# Mutating a nanobody against a Streptomyces RapZ C-terminal domain protein

The target is a RapZ C-terminal domain-containing protein from Streptomyces: MTTITITSFGTGHADAPQSANPVVVDTQPLRNPPEDPAVRARMTQMTGLDRDVAFYVMTTPGAERLVEDALLAVYDRLITQPDTDIDVHVSCTGGRHRSVAVSEELASRLRALDAVTADVQVVHRHIDRPILPSTREGNA

The starting binder is a nanobody (VHH): EVQLVESGGGLVQAGGSLRLSCVASGIIIRLYAMAWYRQPPGNERDWVATIWKDETKYADSVKGRFTVSRDNAKNTLYLQMNSLEPEDTATYYCWDNRSEIWGQGTLVTVSS

Structure prediction before any mutation:
């Protein structure tokens, strides 16, 4: 049985995950600014595990295509390399919001595939790290 | 080919209720964010409501009066509109976040 390990991380940290041939998912282009400044301030203190953050990330234009592209890449690996475990590296700058939300959504969709028997594990590498100043929502 | 077809619009008196439907083909709507927008006569298209999975969010002007939902077996998005007001008069559009397309729209007219 193939193991799929999805690791979320922040490119602003020095200790990115390492593997020989990961599926790479860059969530930096996704933006989900709140309509209300007070809502934006609250979401900065949350993570991508929070339902409100996940909602804002996944309703951003382009988010669905990004997740679907990742799904197709993983599925292609399962077909072409059926005896090899798969590492998926999902990044944003801080590793707390976009990459976390996308990783959870990708895992949910992989687990729902009936035709594939794989063990899907999710690791949130930088979810507890300080918020970095380079996030767009943090600078607005 | 993705298609969204809205229906259920019509003329209704203020205080009344109406249920709009959006039948989707070419996508499985349970997987994606879906939304309702409306365009009042002579005005821009305004966001009304979004559903993603089991989460819903609403514009302030419709909170407590409108409910978005979907029937995954029928691949259909709904908008239940209660306590309708004349300012709810608009063409209502269904929108699919995955393909980023609009439906054709269905007209709702609320009379005093």
């Amino acid at each position: 049985m193939t193991t799929i390990t999805i690791t979320s991380f922040g490119t602003g940290h020095a200790d990115a995950p390492q593997s020989a041939n990961p599926v790479v998912v860059d969530t930096q282009p996704l933006r989900n600014p709140p309509e209300d400044p007070a809502v934006r301030a609250r979401m900065t203190q949350m993570t991508g595990l929070d339902r409100d953050v996940a909602f804002y990330v996944m309703t951003t234009p382009g988010a669905e295509r990004l997740v679907e592209d990742a799904l197709l890449a993983v599925y292609d690996r399962l077909i072409t390399q059926p005896d090899t475990d798969i590492d998926v590296h999902v990044s944003c700058t801080g590793g707390r919001h976009r990459s976390v939300a996308v990783s959870e959504e990708l895992a949910s969709r992989l687990r729902a595939l009936d035709a594939v028997t794989a063990d899907v594990q999710v690791v949130h590498r930088h979810i507890d790290r300080p918020i970095l100043p380079s996030t767009r929502e943090g600078n607005a | 080919e993705v298609q969204l077809v809205e229906s259920g619009g019509g003329l209704v008196q203020a205080g009344g209720s109406l249920r709009l439907s959006c039948v989707a083909s070419g996508i499985i709507i349970r997987l994606y964010a879906m939304a309702w927008y409306r365009q009042p006569p002579g005005n821009e298209r305004d966001w009304v409501a979004t559903i993603w999975k089991d989460e819903t969010k609403y514009a302030d002007s419709v909170k407590g009066r409108f409910t978005v939902s979907r029937d995954n077996a029928k691949n259909t998005l709904y908008l239940q509109m209660n306590s309708l007001e004349p300012e709810d008069t608009a063409t209502y559009y269904c929108w699919d976040n995955r393909s980023e397309i609009w439906g054709q729209g269905t007209l709702v007219t609320v009379s005093s």

The site is mostly helical. On the target, a helix carrying Arg51, Asp52, Phe55, Met58 and Thr59 leads through a short loop, Thr60 to Gly62, into a helix carrying Glu64, Arg65 and Glu68. Another helix contributes Glu105. The nanobody starts with CDR2 on the first helix and Glu105, while CDR1 and CDR3 lie around Thr59 and the Glu64 helix.

All structures and binding effects here are computed, and none has been measured. Numbering is sequential along each chain and follows no antibody scheme. Each trial is made on, and compared with, the best design so far, which I call the baseline.

## Trial 1: Tyr32Pro

Tyr32Pro improves predicted affinity for the target. In CDR1, the tyrosine lies against the target's Glu64 and hydrogen bonds to Glu68, whereas proline only grazes Glu64. The contacts therefore don't explain the gain, though proline may stiffen the loop in a useful shape. Pro32 enters the baseline.

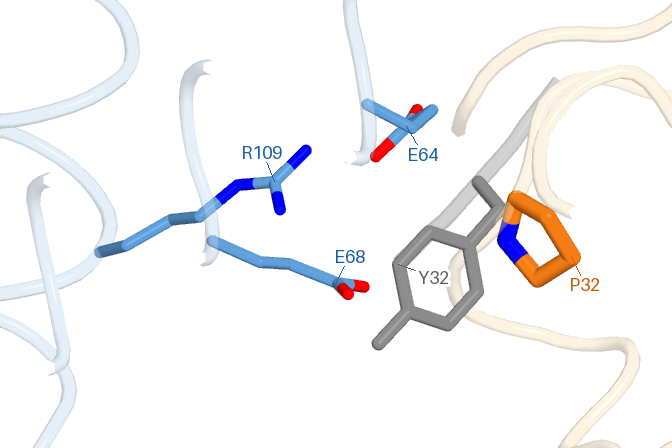
Tyr32Pro beside the target's Glu64, Glu68 and Arg109, with the old side chain gray, the new one orange and target residues blue. Only one of the repeated predictions is pictured each time, with dashes for its possible hydrogen bonds; a bond that most other predictions lack is treated as absent in the text.

## Trial 2: Trp52Asp

Should Trp52Asp be made, recognition of the target is predicted to deteriorate sharply. This CDR2 tryptophan covers the target's Ala54, Phe55, Met58 and Thr59, a largely nonpolar patch. With aspartate, the nanobody finds no reliable placement. I infer that the patch needs a broad hydrophobic cover, which a small carboxylate cannot supply. Trp52 stays.

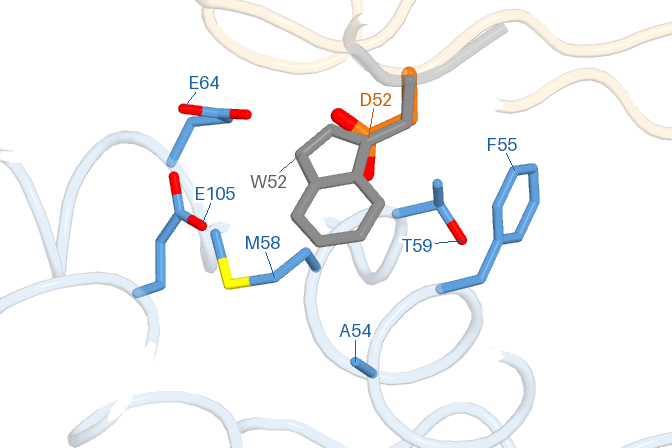
Trp52Asp, laid onto the earlier design's pose, with the target's Ala54, Phe55, Met58 and Thr59.

## Trial 3: Asn97Asp

For the Asn97Asp variant, the computed strength of binding shrinks. Asn97, in CDR3, hydrogen bonds to the target backbone at Met58, Thr59 and Thr60, and the variant has no convincing bound arrangement. Aspartate is nearly the same shape but is charged and cannot donate a hydrogen bond, which probably suits it poorly to the carbonyls at the end of a helix. The baseline is unchanged.

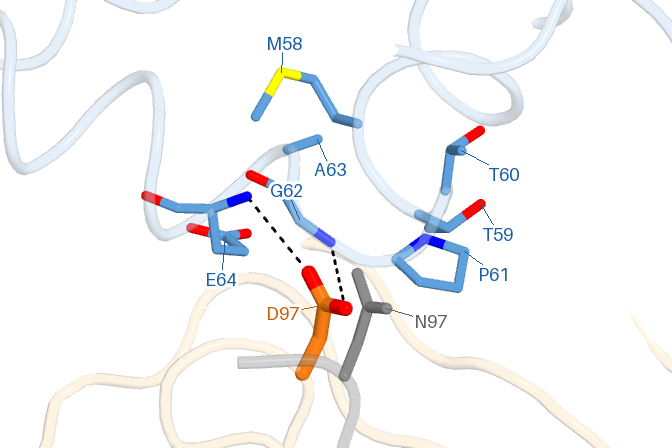
Asn97Asp beside the target segment from Met58 to Glu64.

## Trial 4: Lys57Tyr

With Lys57Tyr applied, predicted binding to the target is greatly reduced. The CDR2 lysine forms a salt bridge with the target's Asp52 and rests against Phe55. The tyrosine variant cannot be placed with confidence. A ring could in principle pack on Phe55, so the likely costs are the missing charge and the added bulk. Lys57 is kept.

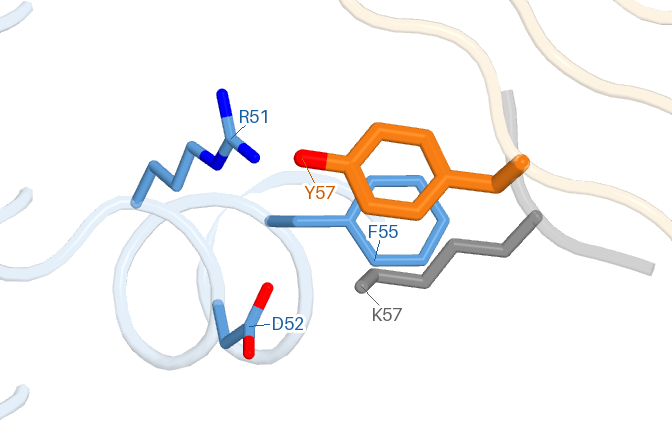
Lys57Tyr with the target's Arg51, Asp52 and Phe55.

## Trial 5: Pro32Gln

I'd call Pro32Gln a loser for predicted binding. Proline makes only glancing contact with the target's Glu64, yet with glutamine the binding mode becomes uncertain. Since both tyrosine and glutamine fare worse than proline, I suspect this position acts mainly through the shape of CDR1. Pro32 remains.

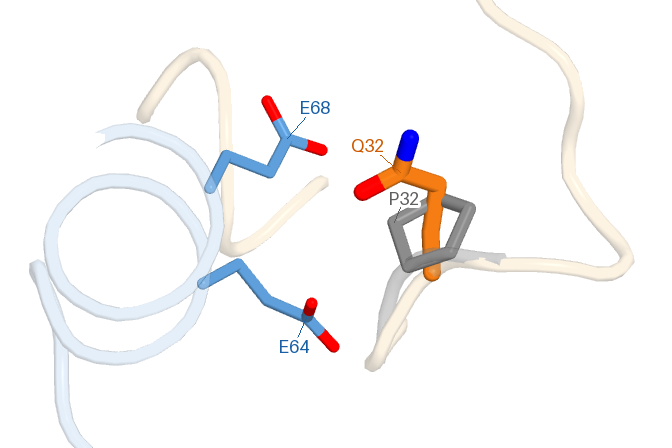
Pro32Gln near the target's Glu64 and Glu68.

## Trial 6: Trp52Tyr

In the modelled complex, Trp52Tyr is an affinity-reducing change. Tryptophan spans the target's Ala54, Phe55, Met58 and Thr59, while the tyrosine variant yields no dependable pose. The penalty is milder than with aspartate, which suggests that an aromatic ring helps but that the larger indole fits this patch better. The baseline keeps Trp52.

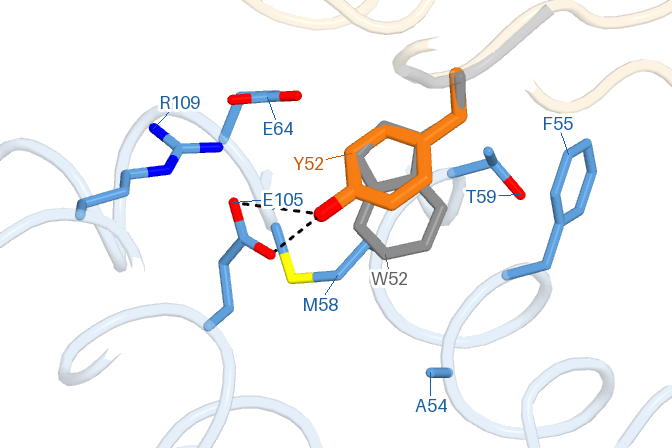
Trp52Tyr against the target's Ala54, Phe55, Met58 and Thr59.

## Trial 7: Asn97Ser

Asn97Ser leaves predicted affinity about where it is. Serine gives up the asparagine's hydrogen bonds to the target backbone and merely brushes Met58, Gly62 and Glu64. Meanwhile the nanobody's Glu100 trades its salt bridge with the target's Arg65 for packing on Pro61 and a hydrogen bond to the Gly62 backbone.

Those new contacts may compensate, or a small, neutral side chain may be all that position 97 needs. With no gain, Asn97 stays.

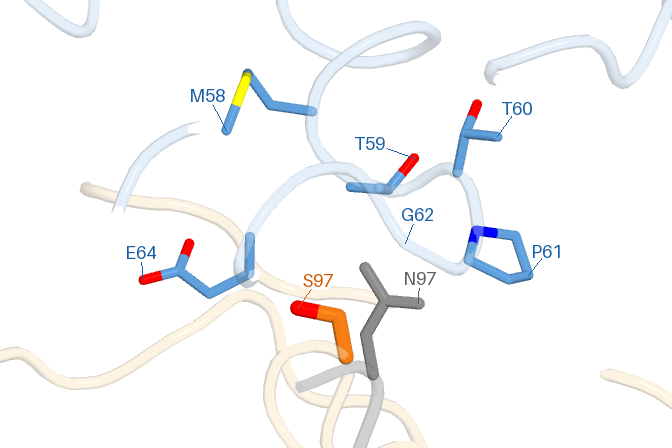
Asn97Ser beside the target's Met58, Thr59, Thr60, Pro61, Gly62 and Glu64.

## Trial 8: Leu31Tyr

Should Leu31Tyr be made, recognition of the target is expected to improve. The CDR1 leucine has no consistent partner, whereas tyrosine reaches the target's Arg109 and packs against it. Aromatic rings pair well with arginine's flat, charged end, a plausible source of the gain.

Elsewhere, the nanobody's Arg98 and Glu100 pick up packing on the target's Arg65 and Pro61 respectively, and its Trp52 loses touch with Thr59. Tyr31 joins the baseline.

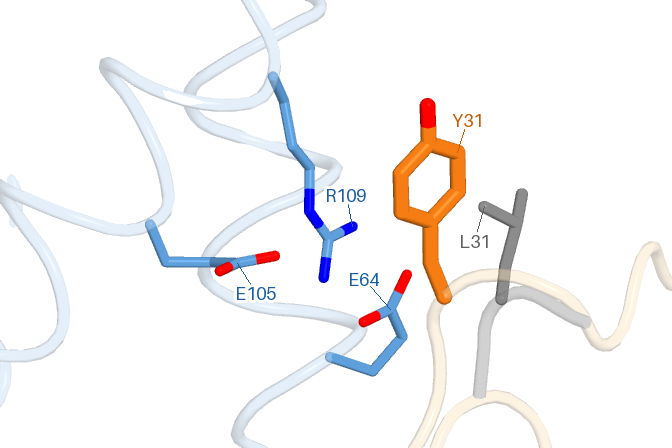
Leu31Tyr with the target's Glu64, Glu105 and Arg109.

## Trial 9: Tyr31Lys

For the Tyr31Lys variant, the predicted strength of binding falls. The packing on the target's Arg109 disappears, and lysine only skims Glu64. The nanobody's Trp52 regains the target's Thr59, while its Arg98 comes off Arg65. A flexible, positive side chain seems a poor substitute for a ring next to an arginine. Tyr31 is retained.

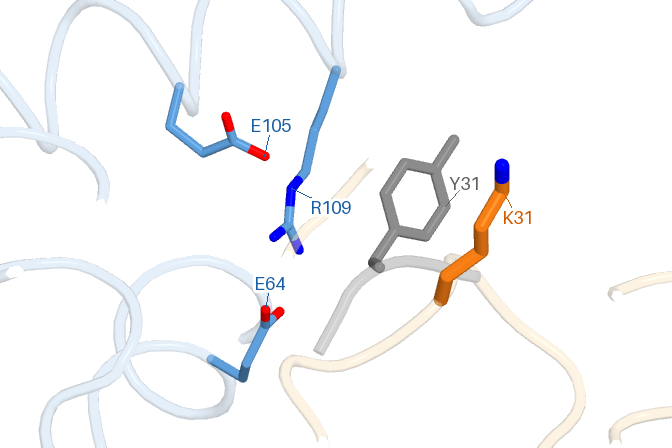
Tyr31Lys near the target's Glu64, Glu105 and Arg109.

## Trial 10: Ala33Gln

With Ala33Gln applied, modelled binding is much reduced. This CDR1 alanine sits directly against the target's Thr59, and the glutamine variant has no credible docked position. My reading is that there is room for a methyl group and little more, so a long polar side chain holds the surfaces apart. Ala33 stays.

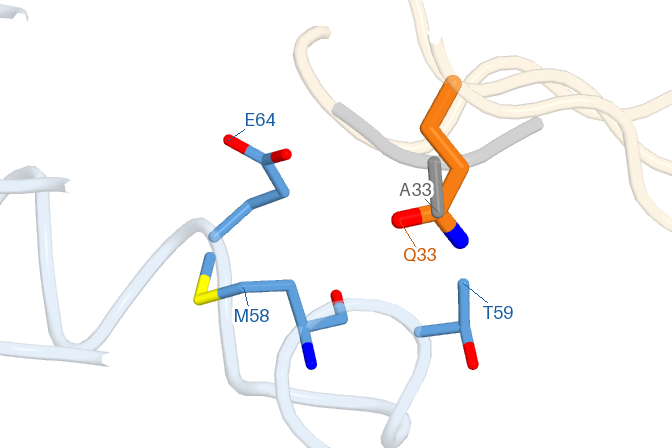
Ala33Gln with the target's Met58, Thr59 and Glu64.

## Trial 11: Asn97Tyr

I'd count Asn97Tyr as a loss for predicted binding. In the current baseline, asparagine hydrogen bonds to the target backbone at Thr60 and Gly62 and leans on Glu64. Tyrosine replaces all this with packing on Thr59.

The nanobody's Ala33 and Thr50 both lose their own contact with that threonine, and its Glu100 leaves the target's Pro61. The ring appears to crowd out its neighbours, and the mutation is dropped.

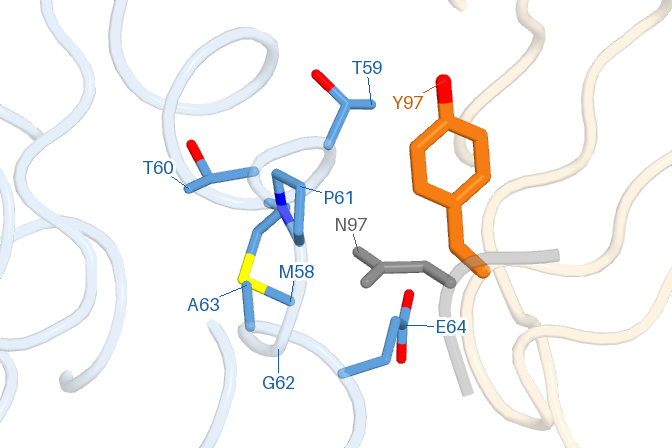
Asn97Tyr beside the target's Thr59, Thr60, Pro61, Gly62 and Glu64.

## Trial 12: Asn97Lys

For the modelled complex, Asn97Lys is a strongly affinity-reducing change. Where asparagine nestles against the target's Thr60, Gly62 and Glu64, lysine leaves the nanobody without a well-defined pose, despite the nearby acid. Taken together, the variants suggest a tight spot that tolerates small, neutral side chains but neither bulk nor charge of either sign. Asn97 remains.

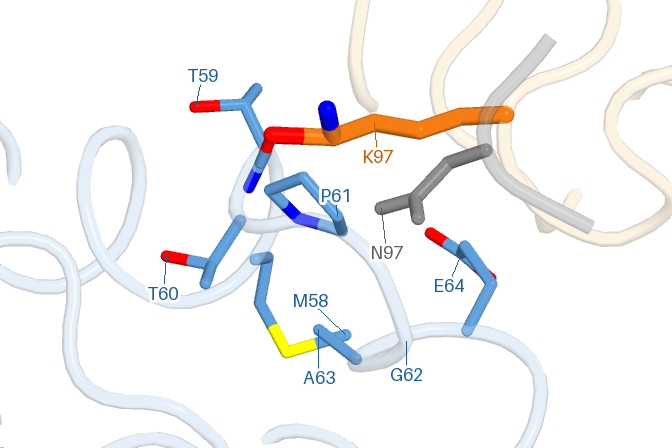
Asn97Lys alongside the target's Met58 to Glu64 stretch.

## Trial 13: Glu55Ile and Thr56Asp

Together, Glu55Ile and Thr56Asp improve computed affinity. At the nanobody's position 55, in CDR2, isoleucine keeps the packing on the target's Arg51 and Phe55 but gives up the glutamate's salt bridge to Arg51. Thr56 lightly touches the target's Phe55, whereas Asp56 has no lasting contact. The nanobody's Arg98 also loses its packing on the target's Arg65.

Isoleucine may be the better neighbour for a phenyl ring, and the pair moves a negative charge along the loop. Neither mutation is tested alone, so neither can take the credit. Both enter the baseline.

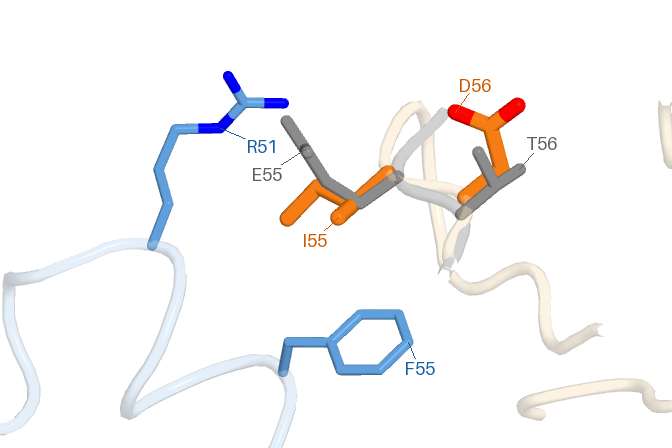
Glu55Ile and Thr56Asp with the target's Arg51 and Phe55.

## Trial 14: Tyr31Glu

Should Tyr31Glu be made, predicted recognition of the target deteriorates badly. Glutamate loses the ring's packing on the target's Arg109, forms no salt bridge in its place, and just reaches Glu64. The nanobody's Ala33 gains a backbone hydrogen bond to Glu64, but its Arg98 stops packing on the target's Glu68.

Repulsion from the target's nearby acids may explain why this costs more than lysine does. Tyr31 is kept.

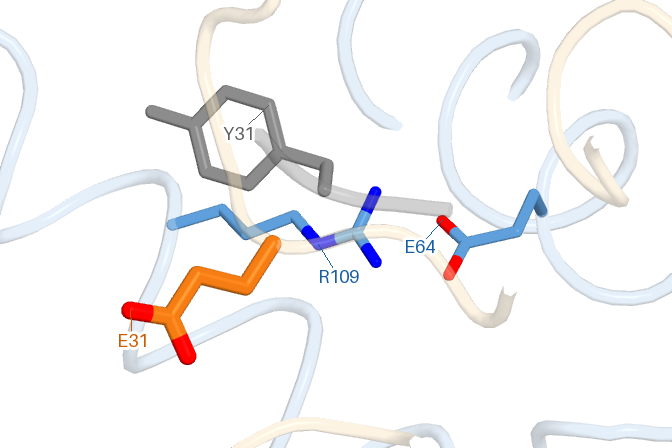
Tyr31Glu with the target's Glu64 and Arg109.

## Trial 15: Arg98His

For the Arg98His variant, the expected strength of binding declines. The CDR3 arginine lies across the target's Glu64 and Glu68 and forms a salt bridge with the latter. Histidine keeps the Glu64 packing and a backbone hydrogen bond to the target's Arg65, but offers Glu68 only a hydrogen bond. Being shorter and mostly uncharged, it probably complements this acidic face less well. Arg98 stays.

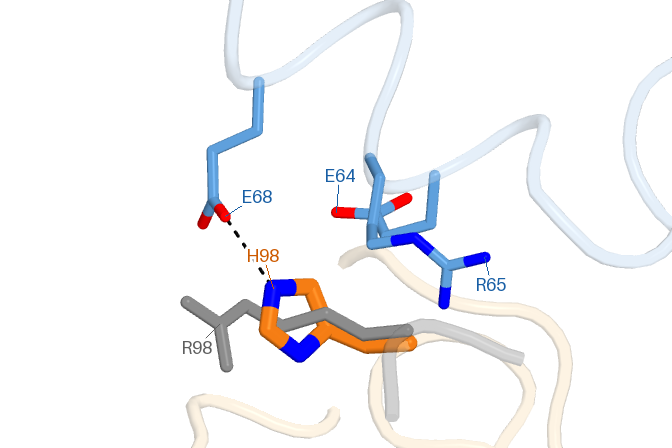
Arg98His against the target's Glu64, Arg65 and Glu68.

## Trial 16: Lys53Arg

With Lys53Arg applied, predicted binding to the target is enhanced. Both side chains form a salt bridge from CDR2 to the target's Glu105, so the contacts alone don't explain the difference. Arginine's longer reach and paired hydrogen bond donors may give that bridge better geometry. Arg53 is carried forward.

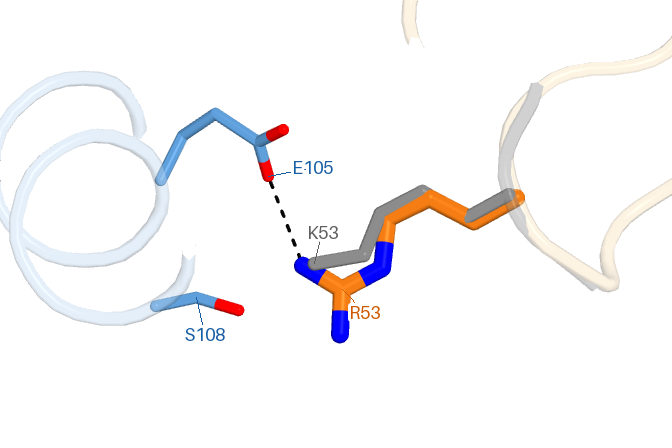
Lys53Arg with the target's Glu105 and Ser108.

## The resulting design

The best design overall carries Leu31Tyr, Tyr32Pro, Lys53Arg, Glu55Ile and Thr56Asp: EVQLVESGGGLVQAGGSLRLSCVASGIIIRYPAMAWYRQPPGNERDWVATIWRDIDKYADSVKGRFTVSRDNAKNTLYLQMNSLEPEDTATYYCWDNRSEIWGQGTLVTVSS

It is predicted to bind far better than the start, although the modelled interface is only moderately certain. In this complex the target's Arg51 forms a salt bridge with the nanobody's Asp54, and Pro32 packs against the target's Glu64.

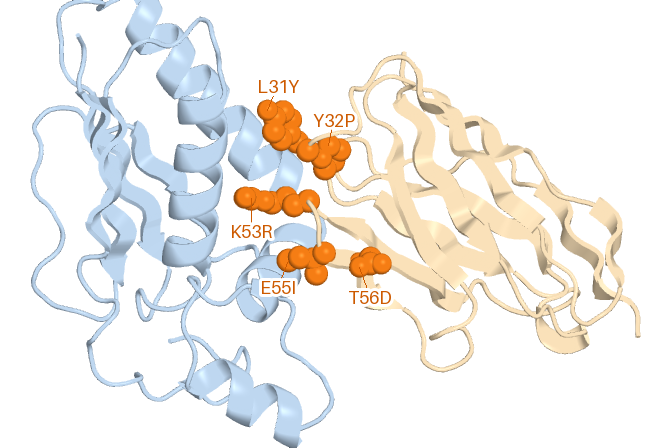
The whole final complex, with the target pale blue, the nanobody pale orange and the side chains that differ from the start as orange spheres.

## What this target wants from a binder

The predictions favor a hydrophobic center, with the nanobody's Trp52 covering the target's Ala54, Phe55 and Met58. Ile55 packs alongside, though its support comes only in combination with Asp56. Around this center they favor positive side chains facing the target's acids: Lys57 at Asp52, Arg53 at Glu105 and Arg98 at Glu68.

In CDR1, they favor tyrosine at 31 against the target's Arg109, proline at 32, and a side chain as small as alanine at 33 against Thr59. Nanobody position 97, beside the target's short loop, does best with a small, neutral, polar residue, asparagine or serine.

They disfavor shrinking Trp52, removing the charge at 57 or 98, enlarging 33 or 97, and placing either charge at 31 or 97, even where an oppositely charged target residue lies close by.